The starting design was a nanobody (VHH) modelled against a GNAT family protein from Bacillales.

Target sequence: MHPDYWGKGIATEVANLLVNFGFKELHLHRIYATCDPRNIGSAKVLNKVGMTQEGRLRDALLIKDGWRDSLVFGILQHEWELTSS

Starting nanobody: QVQLVESGGGLVQAGGSLRLSCAASGSIADAYSVGWYRQAPGKQRELVAAIYLGFLFLYADSVKGRFTLSRDNAKNTVYLQMNSLKPEDTAVYYCNVGDERSYWGQGTQVTVSS

Predicted structure:
Amino acid sequence: MHPDYWGKGIATEVANLLVNFGFKELHLHRIYATCDPRNIGSAKVLNKVGMTQEGRLRDALLIKDGWRDSLVFGILQHEWELTSS
Amino acid sequence: QVQLVESGGGLVQAGGSLRLSCAASGSIADAYSVGWYRQAPGKQRELVAAIYLGFLFLYADSVKGRFTLSRDNAKNTVYLQMNSLKPEDTAVYYCNVGDERSYWGQGTQVTVSS
Repeated sequence: MHPDYWGKGIATEVANLLVNFGFKELHLHRIYATCDPRNIGSAKVLNKVGMTQEGRLRDALLIKDGWRDSLVFGILQHEWELTSS
Repeated sequence: QVQLVESGGGLVQAGGSLRLSCAASGSIADAYSVGWYRQAPGKQRELVAAIYLGFLFLYADSVKGRFTLSRDNAKNTVYLQMNSLKPEDTAVYYCNVGDERSYWGQGTQVTVSS
């Protein structure tokens, strides 16, 4: 994620476009995303695009400072149709 | 300029597994998109799996549940773990990194025999 665009609404708009592309052009059934639990901004973007938090994976990612949890968000095609109408 | 080198392709029997790697010559942590595409003979290149914005994952329905995209930022490397391979997965697989420009690797052949 490019941090210079966070908080300006651009991340939400780009995420919406990508979700729409995946369902409308690629005919996907499900799209998912992950984010660090400490990144409140990312979680808000995912909620705004209509995704639902599906869980928290403990110690899912090892980085230089140690292990990090991952929140998992998902959206199904039929849920996207309801929010798009 | 980012240079991408794919590896890990080969011949495998149906039901088998392969792990593709894509080593980048520079940092990919802030790339707009990172992922894998494939092209079978006589067909157009299609998305297999991609990470957009560092957190949004798109997988083709045909590979969902069987392929897993991941990356190792310390090594500037993107991986595609391919399990339960089918003959239909036979294609040249290309690593792709999107920023201001789109960068592609040379491709690695994956052949799945029955």

The nanobody sat on the target mainly through CDR2 (numbering is sequential along each chain, not an antibody scheme). Binder F55 and F57 made backbone hydrogen bonds with T34 and Y32 of a target strand. Binder Y52, L53 and L56 gathered around the target's helical L18, while binder L58, Y59 and D61 lay along the target stretch from L28 to Y32.

Every structure and statement about binding here came from computation, not experiment. Each round mutated the best design so far, called the reference, and was compared with it.

## Round 1: L53D+G54P

Binder L53 rested on the target helix at V14 and L18, and binder G54 grazed target M1. L53D+G54P was predicted to impair binding and gave no reliable pose. A charge against nonpolar residues or a stiffened turn could have been responsible.

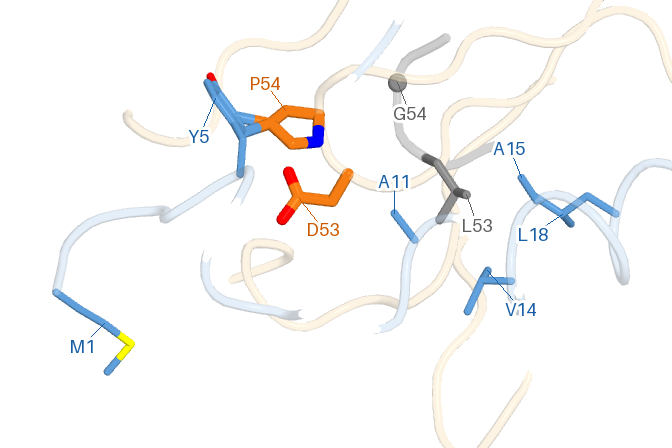
L53D+G54P near target M1, V14 and L18, with old side chains gray, new ones orange and target residues blue. These views use one predicted model apiece and draw its polar contacts as dashes; the text goes by what most predictions agree on, which may be fewer bonds.

## Round 2: F57H

Binder F57 lay against target Y32 and paired with its backbone. The calculation favored F57H, which became the reference. Histidine kept both interactions, added packing on target A33 and hydrogen-bonded to target T34. A ring with polar atoms probably suited this strand better than a purely hydrophobic one.

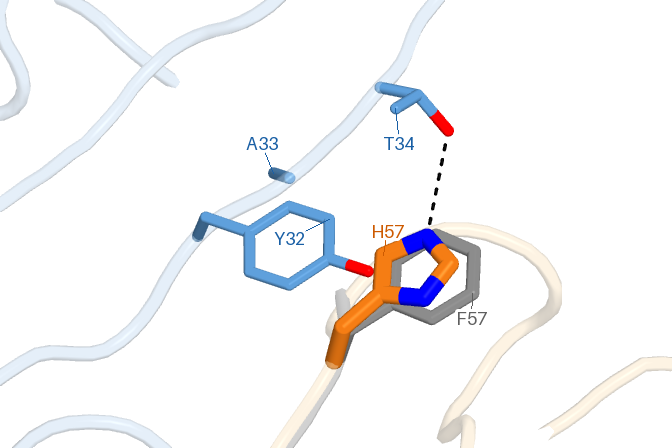
F57H beside target Y32, A33 and T34.

## Round 3: Y32L

The binder's own Y32, in CDR1, only brushed target H2. Y32L was expected to leave affinity about the same and was not kept. Leucine found no lasting contact, suggesting that the position contributed little at this stage.

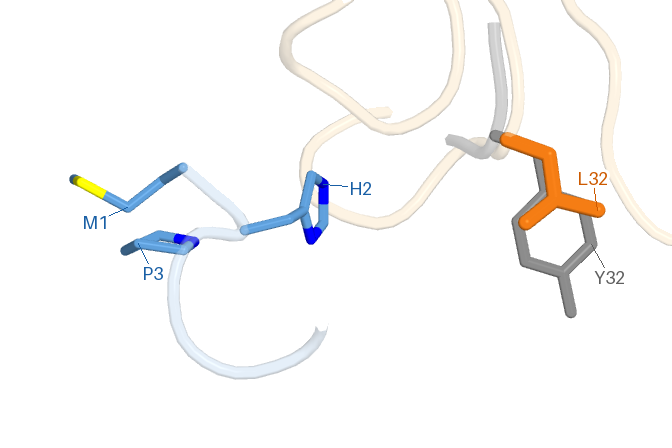
Binder Y32L near target M1, H2 and P3.

## Round 4: Y32L+H57F

Binder Y32 lay at the fringe near target H2, while binder H57 engaged target Y32, A33 and T34. Y32L+H57F was expected to hurt binding. Leucine again had no steady partner, and phenylalanine only skimmed the strand. Since Y32L alone had been neutral, losing histidine was the likely cause.

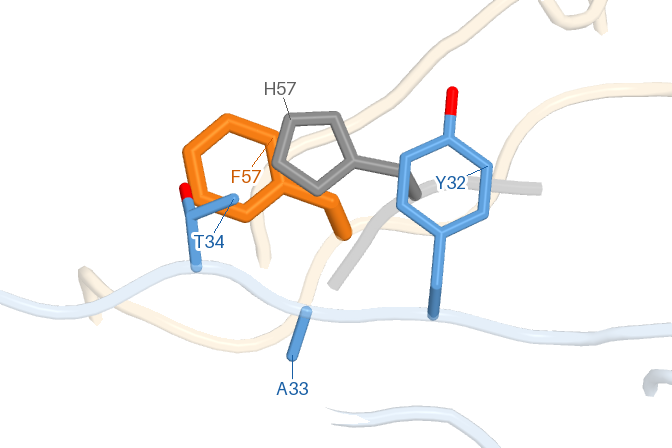
H57F beside target Y32, A33 and T34.

## Round 5: L58F

Binder L58 touched target L28 and I31. L58F was predicted to improve binding and was carried forward. The ring kept those partners and reached target L18, G22 and L26, although binder D61 stopped packing on target L28. Phenylalanine apparently filled a hydrophobic hollow between helix and strand more completely.

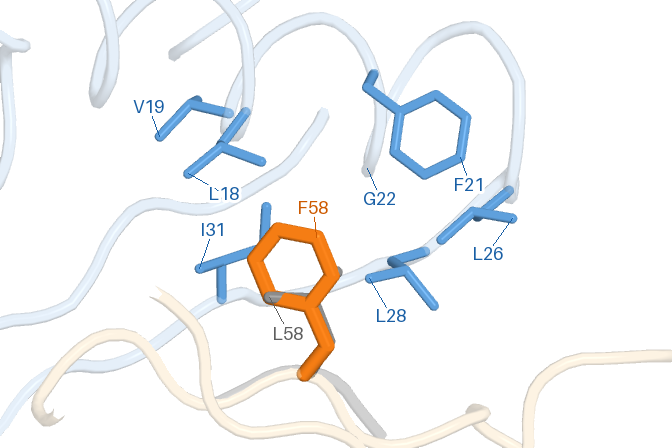
L58F among target L18, G22, L26, L28 and I31.

## Round 6: Y52P

Binder Y52 leaned on target L18. Y52P was strongly disfavored by the calculation, and the nanobody could not be placed with confidence. Proline may have both removed aromatic packing and distorted the backbone of CDR2.

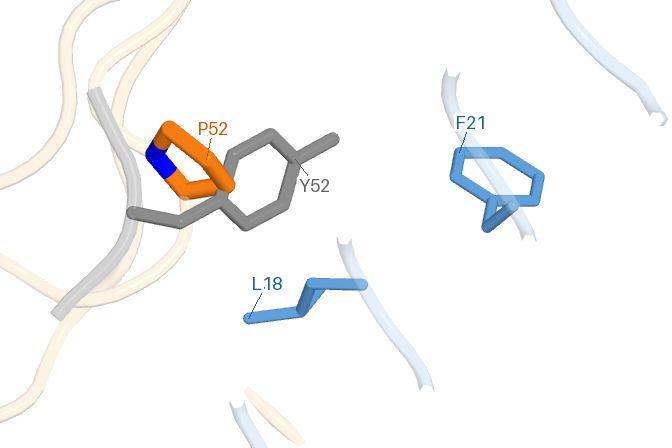
Y52P laid onto the reference pose, near target L18 and F21.

## Round 7: F58V

Binder F58 spanned target L18, G22, L26, L28 and I31. F58V was expected to reduce affinity sharply. No dependable pose emerged, but valine was plausibly too short to reach across the hollow.

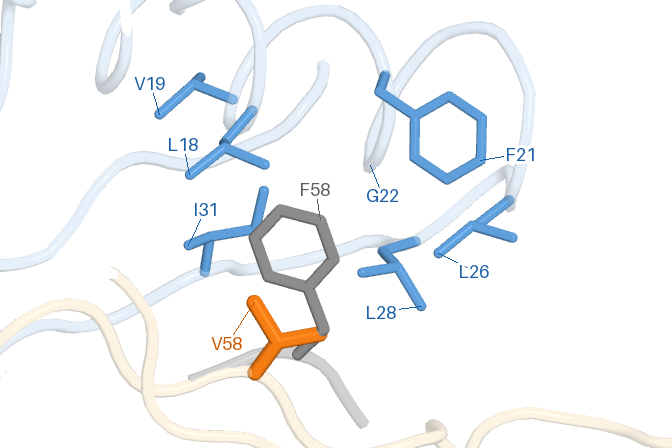
F58V among target L18, G22, L26, L28 and I31.

## Round 8: F58W

F58W enlarged the binder ring lodged between the target helix and target I31. It was predicted to impair binding severely, leaving the pose uncertain. Taken with leucine and valine, tryptophan suggested a narrow size range that phenylalanine matched.

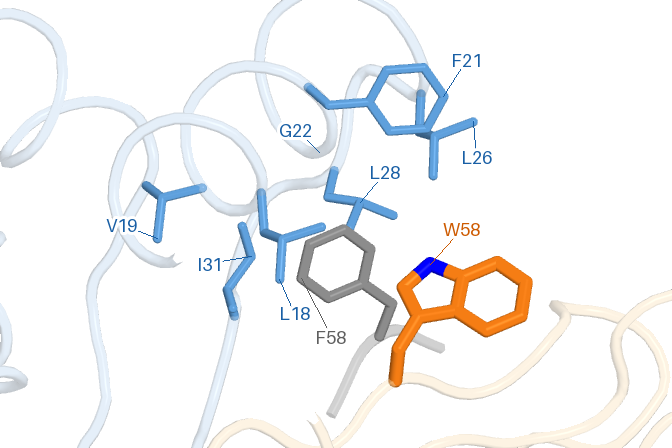
F58W among target L18, G22, L26, L28 and I31.

## Round 9: Y52R+F58N

Binder Y52 and F58 both touched target L18, with F58 extending to target L28 and I31. The calculation heavily disfavored Y52R+F58N and settled on no clear placement. Charged and polar groups probably suited this oily surface poorly, though the two effects could not be separated.

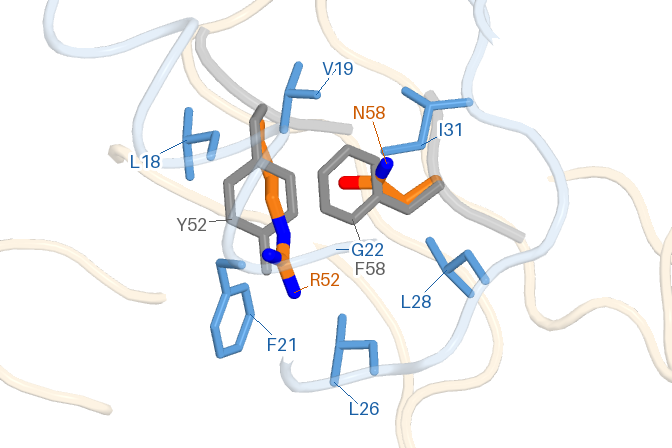
Y52R+F58N laid onto the reference pose, near target L18, F21, L28 and I31.

## Round 10: F55V

Binder F55 packed against target L46 and bonded to the backbone of target T34. F55V was expected to enhance affinity and joined the reference. Valine kept the backbone bond and touched target W6 instead of L46, while binder L56 lost contact with target I31. A compact, β-branched residue may have fitted the strand pairing more easily.

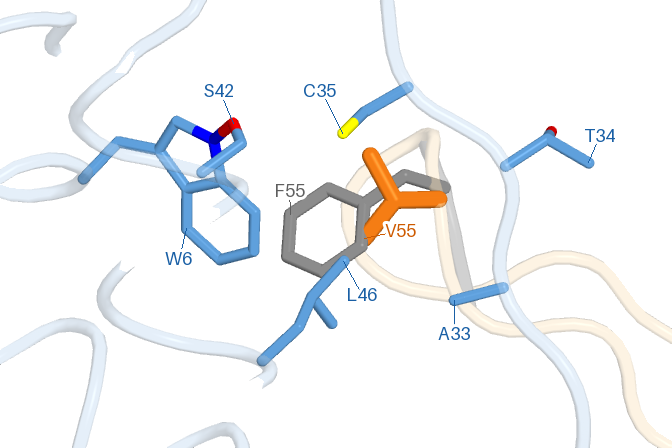
F55V near target W6, T34 and L46.

## Round 11: V55Y+F58L

Binder V55 touched target W6, and binder F58 filled the hollow. V55Y+F58L was expected to hurt binding badly. Tyrosine kept the backbone bond and met target L46, while leucine reached only target L28 and I31. Binder Y32, L53 and L56 also lost contact with target L18, A15 and M51, respectively. Both mutations ran against earlier gains, so both may have contributed.

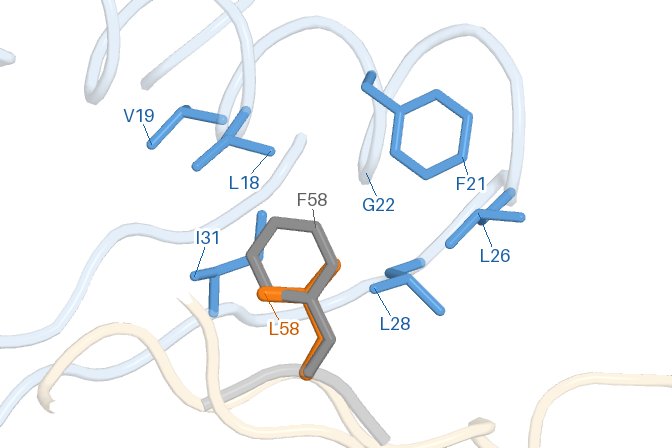
F58L among target L18, G22, L26, L28 and I31.

## Round 12: L53T+F58Y

Binder L53 by now touched target M1, W6, V14, A15 and L18, and binder F58 still occupied the hollow. L53T+F58Y was predicted to impair binding greatly, with no trustworthy pose. Threonine may have covered too little of the helix, or the tyrosine hydroxyl may have been buried without a partner.

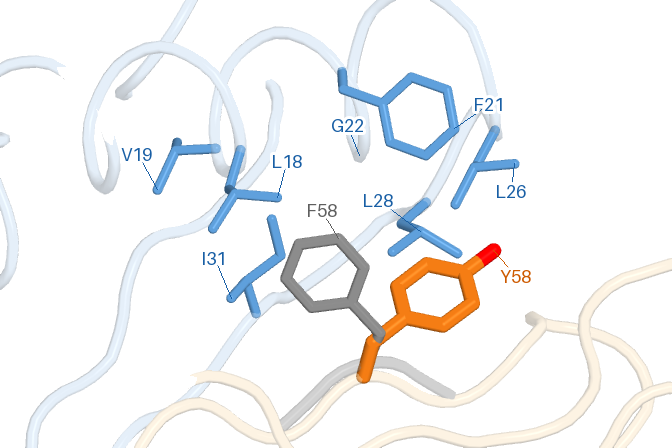
F58Y laid onto the reference pose, among target L18, G22, L26, L28 and I31.

## Round 13: L53M

Binder L53 bridged the target helix and target M1 and W6. The calculation was essentially indifferent to L53M, so the reference stayed. Methionine retained leucine's partners and added target A11, but that extra reach brought no clear predicted gain.

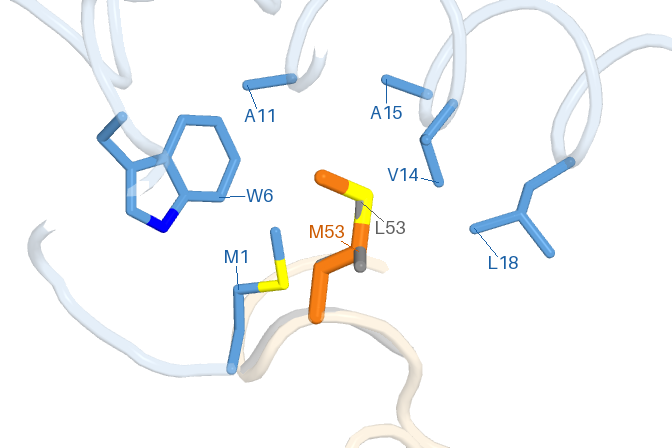
L53M against target M1, W6, A11, V14, A15 and L18.

## Round 14: H57I

Binder H57 lay on target Y32 and A33 and hydrogen-bonded to target T34. A large reduction in affinity was expected from H57I. Isoleucine preserved the packing and backbone bond with target Y32 but lost the other contacts. As with phenylalanine, the missing polar interaction was a likely reason.

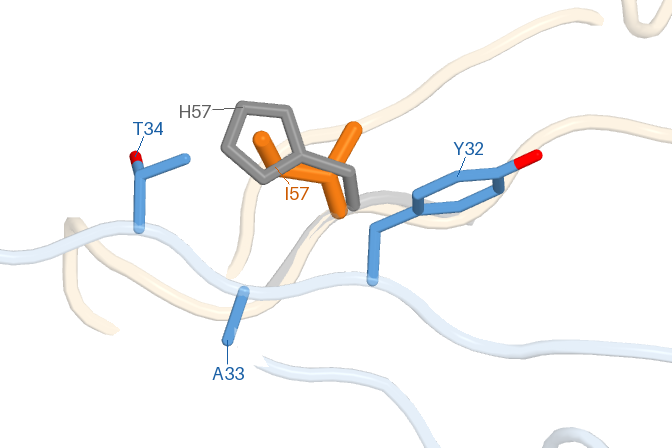
H57I beside target Y32, A33 and T34.

## Round 15: V55I

Binder V55 met target W6 and the backbone of target T34. V55I left predicted binding about unchanged and was not adopted. Isoleucine made the same contacts, suggesting that either β-branched side chain could serve.

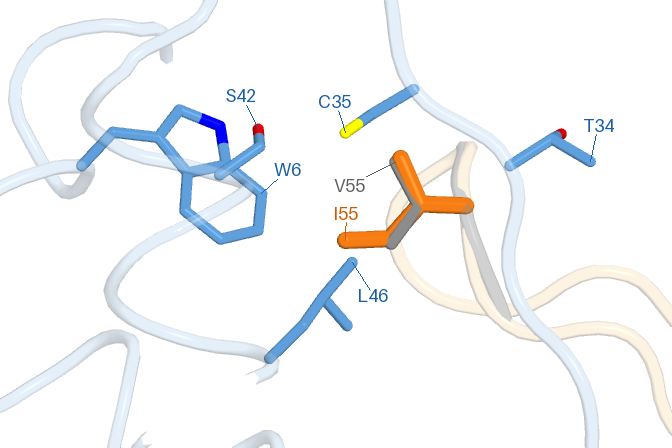
V55I near target W6, T34 and L46.

## Round 16: Y32F+L53M

Binder Y32, once peripheral, now rested on target V14 and L18, which binder L53 also touched. Y32F+L53M was expected to help binding and became the reference. Phenylalanine kept tyrosine's partners, while methionine gained target A11 and lost M1. L53M alone had been neutral, pointing to Y32F or to the combination. The contacts did not explain the gain, though shedding a hydroxyl beside a nonpolar helix may have mattered.

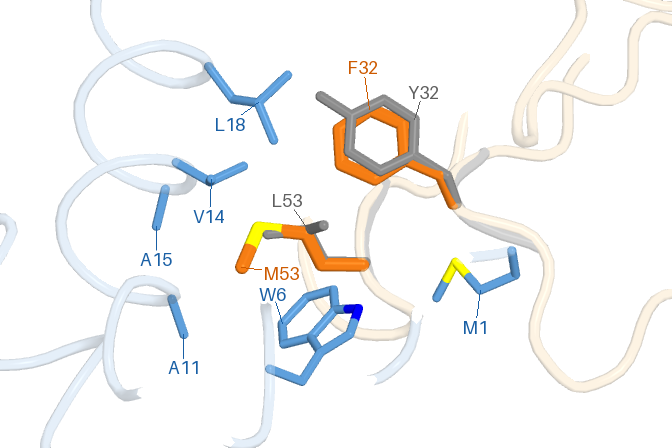
Y32F+L53M near target W6, A11, V14, A15 and L18.

## Round 17: S33G

Binder S33, in CDR1, had no persistent contact with the target. S33G was neither favored nor disfavored by the calculation and was left out. Glycine made no steady contact either, as would fit a position outside the interface.

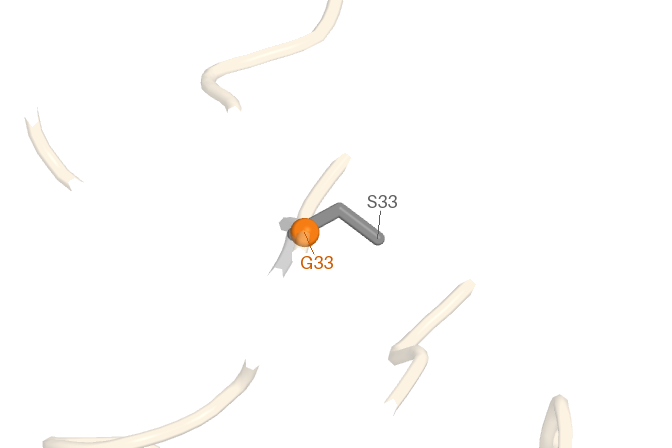
S33G, with no target residue close enough to draw.

## The resulting design

The best design came from round 16 and carried Y32F+L53M+F55V+F57H+L58F. It was predicted to bind far better than the start, with a confidently modelled interface.

Final nanobody: QVQLVESGGGLVQAGGSLRLSCAASGSIADAFSVGWYRQAPGKQRELVAAIYMGVLHFYADSVKGRFTLSRDNAKNTVYLQMNSLKPEDTAVYYCNVGDERSYWGQGTQVTVSS

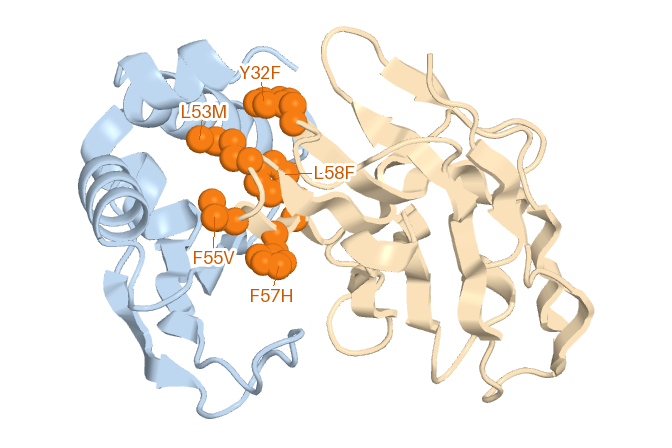
The whole final complex, with the target pale blue, the binder pale orange and side chains that differ from the start as orange spheres.

## What this target wants

The predictions favored a CDR2 that paired with the target strand while covering the neighboring helix with hydrophobic side chains. Along the strand, binder positions 55 and 57 supplied backbone bonds to target T34 and Y32. Valine or isoleucine was preferred at 55, and histidine, with its additional bond to target T34, at 57. Binder Y59 packed on target Y32, and framework D61 and K64 bonded to the target backbone at H29 and R30, though these positions were never varied.

On the helix side, the calculation favored phenylalanine at binder 58, in the hollow lined by target L18, G22, L26, L28 and I31. Binder Y52 and L56 covered target L18, joined by leucine or methionine at binder 53, with methionine plus binder F32 faring best.

The predictions argued against smaller or larger side chains at binder 58, nonpolar replacements for H57, an aromatic ring at 55 and proline at 52. Charged or polar substitutions at binder 52, 53 and 58 also looked worth avoiding, although they were tried only in double mutations.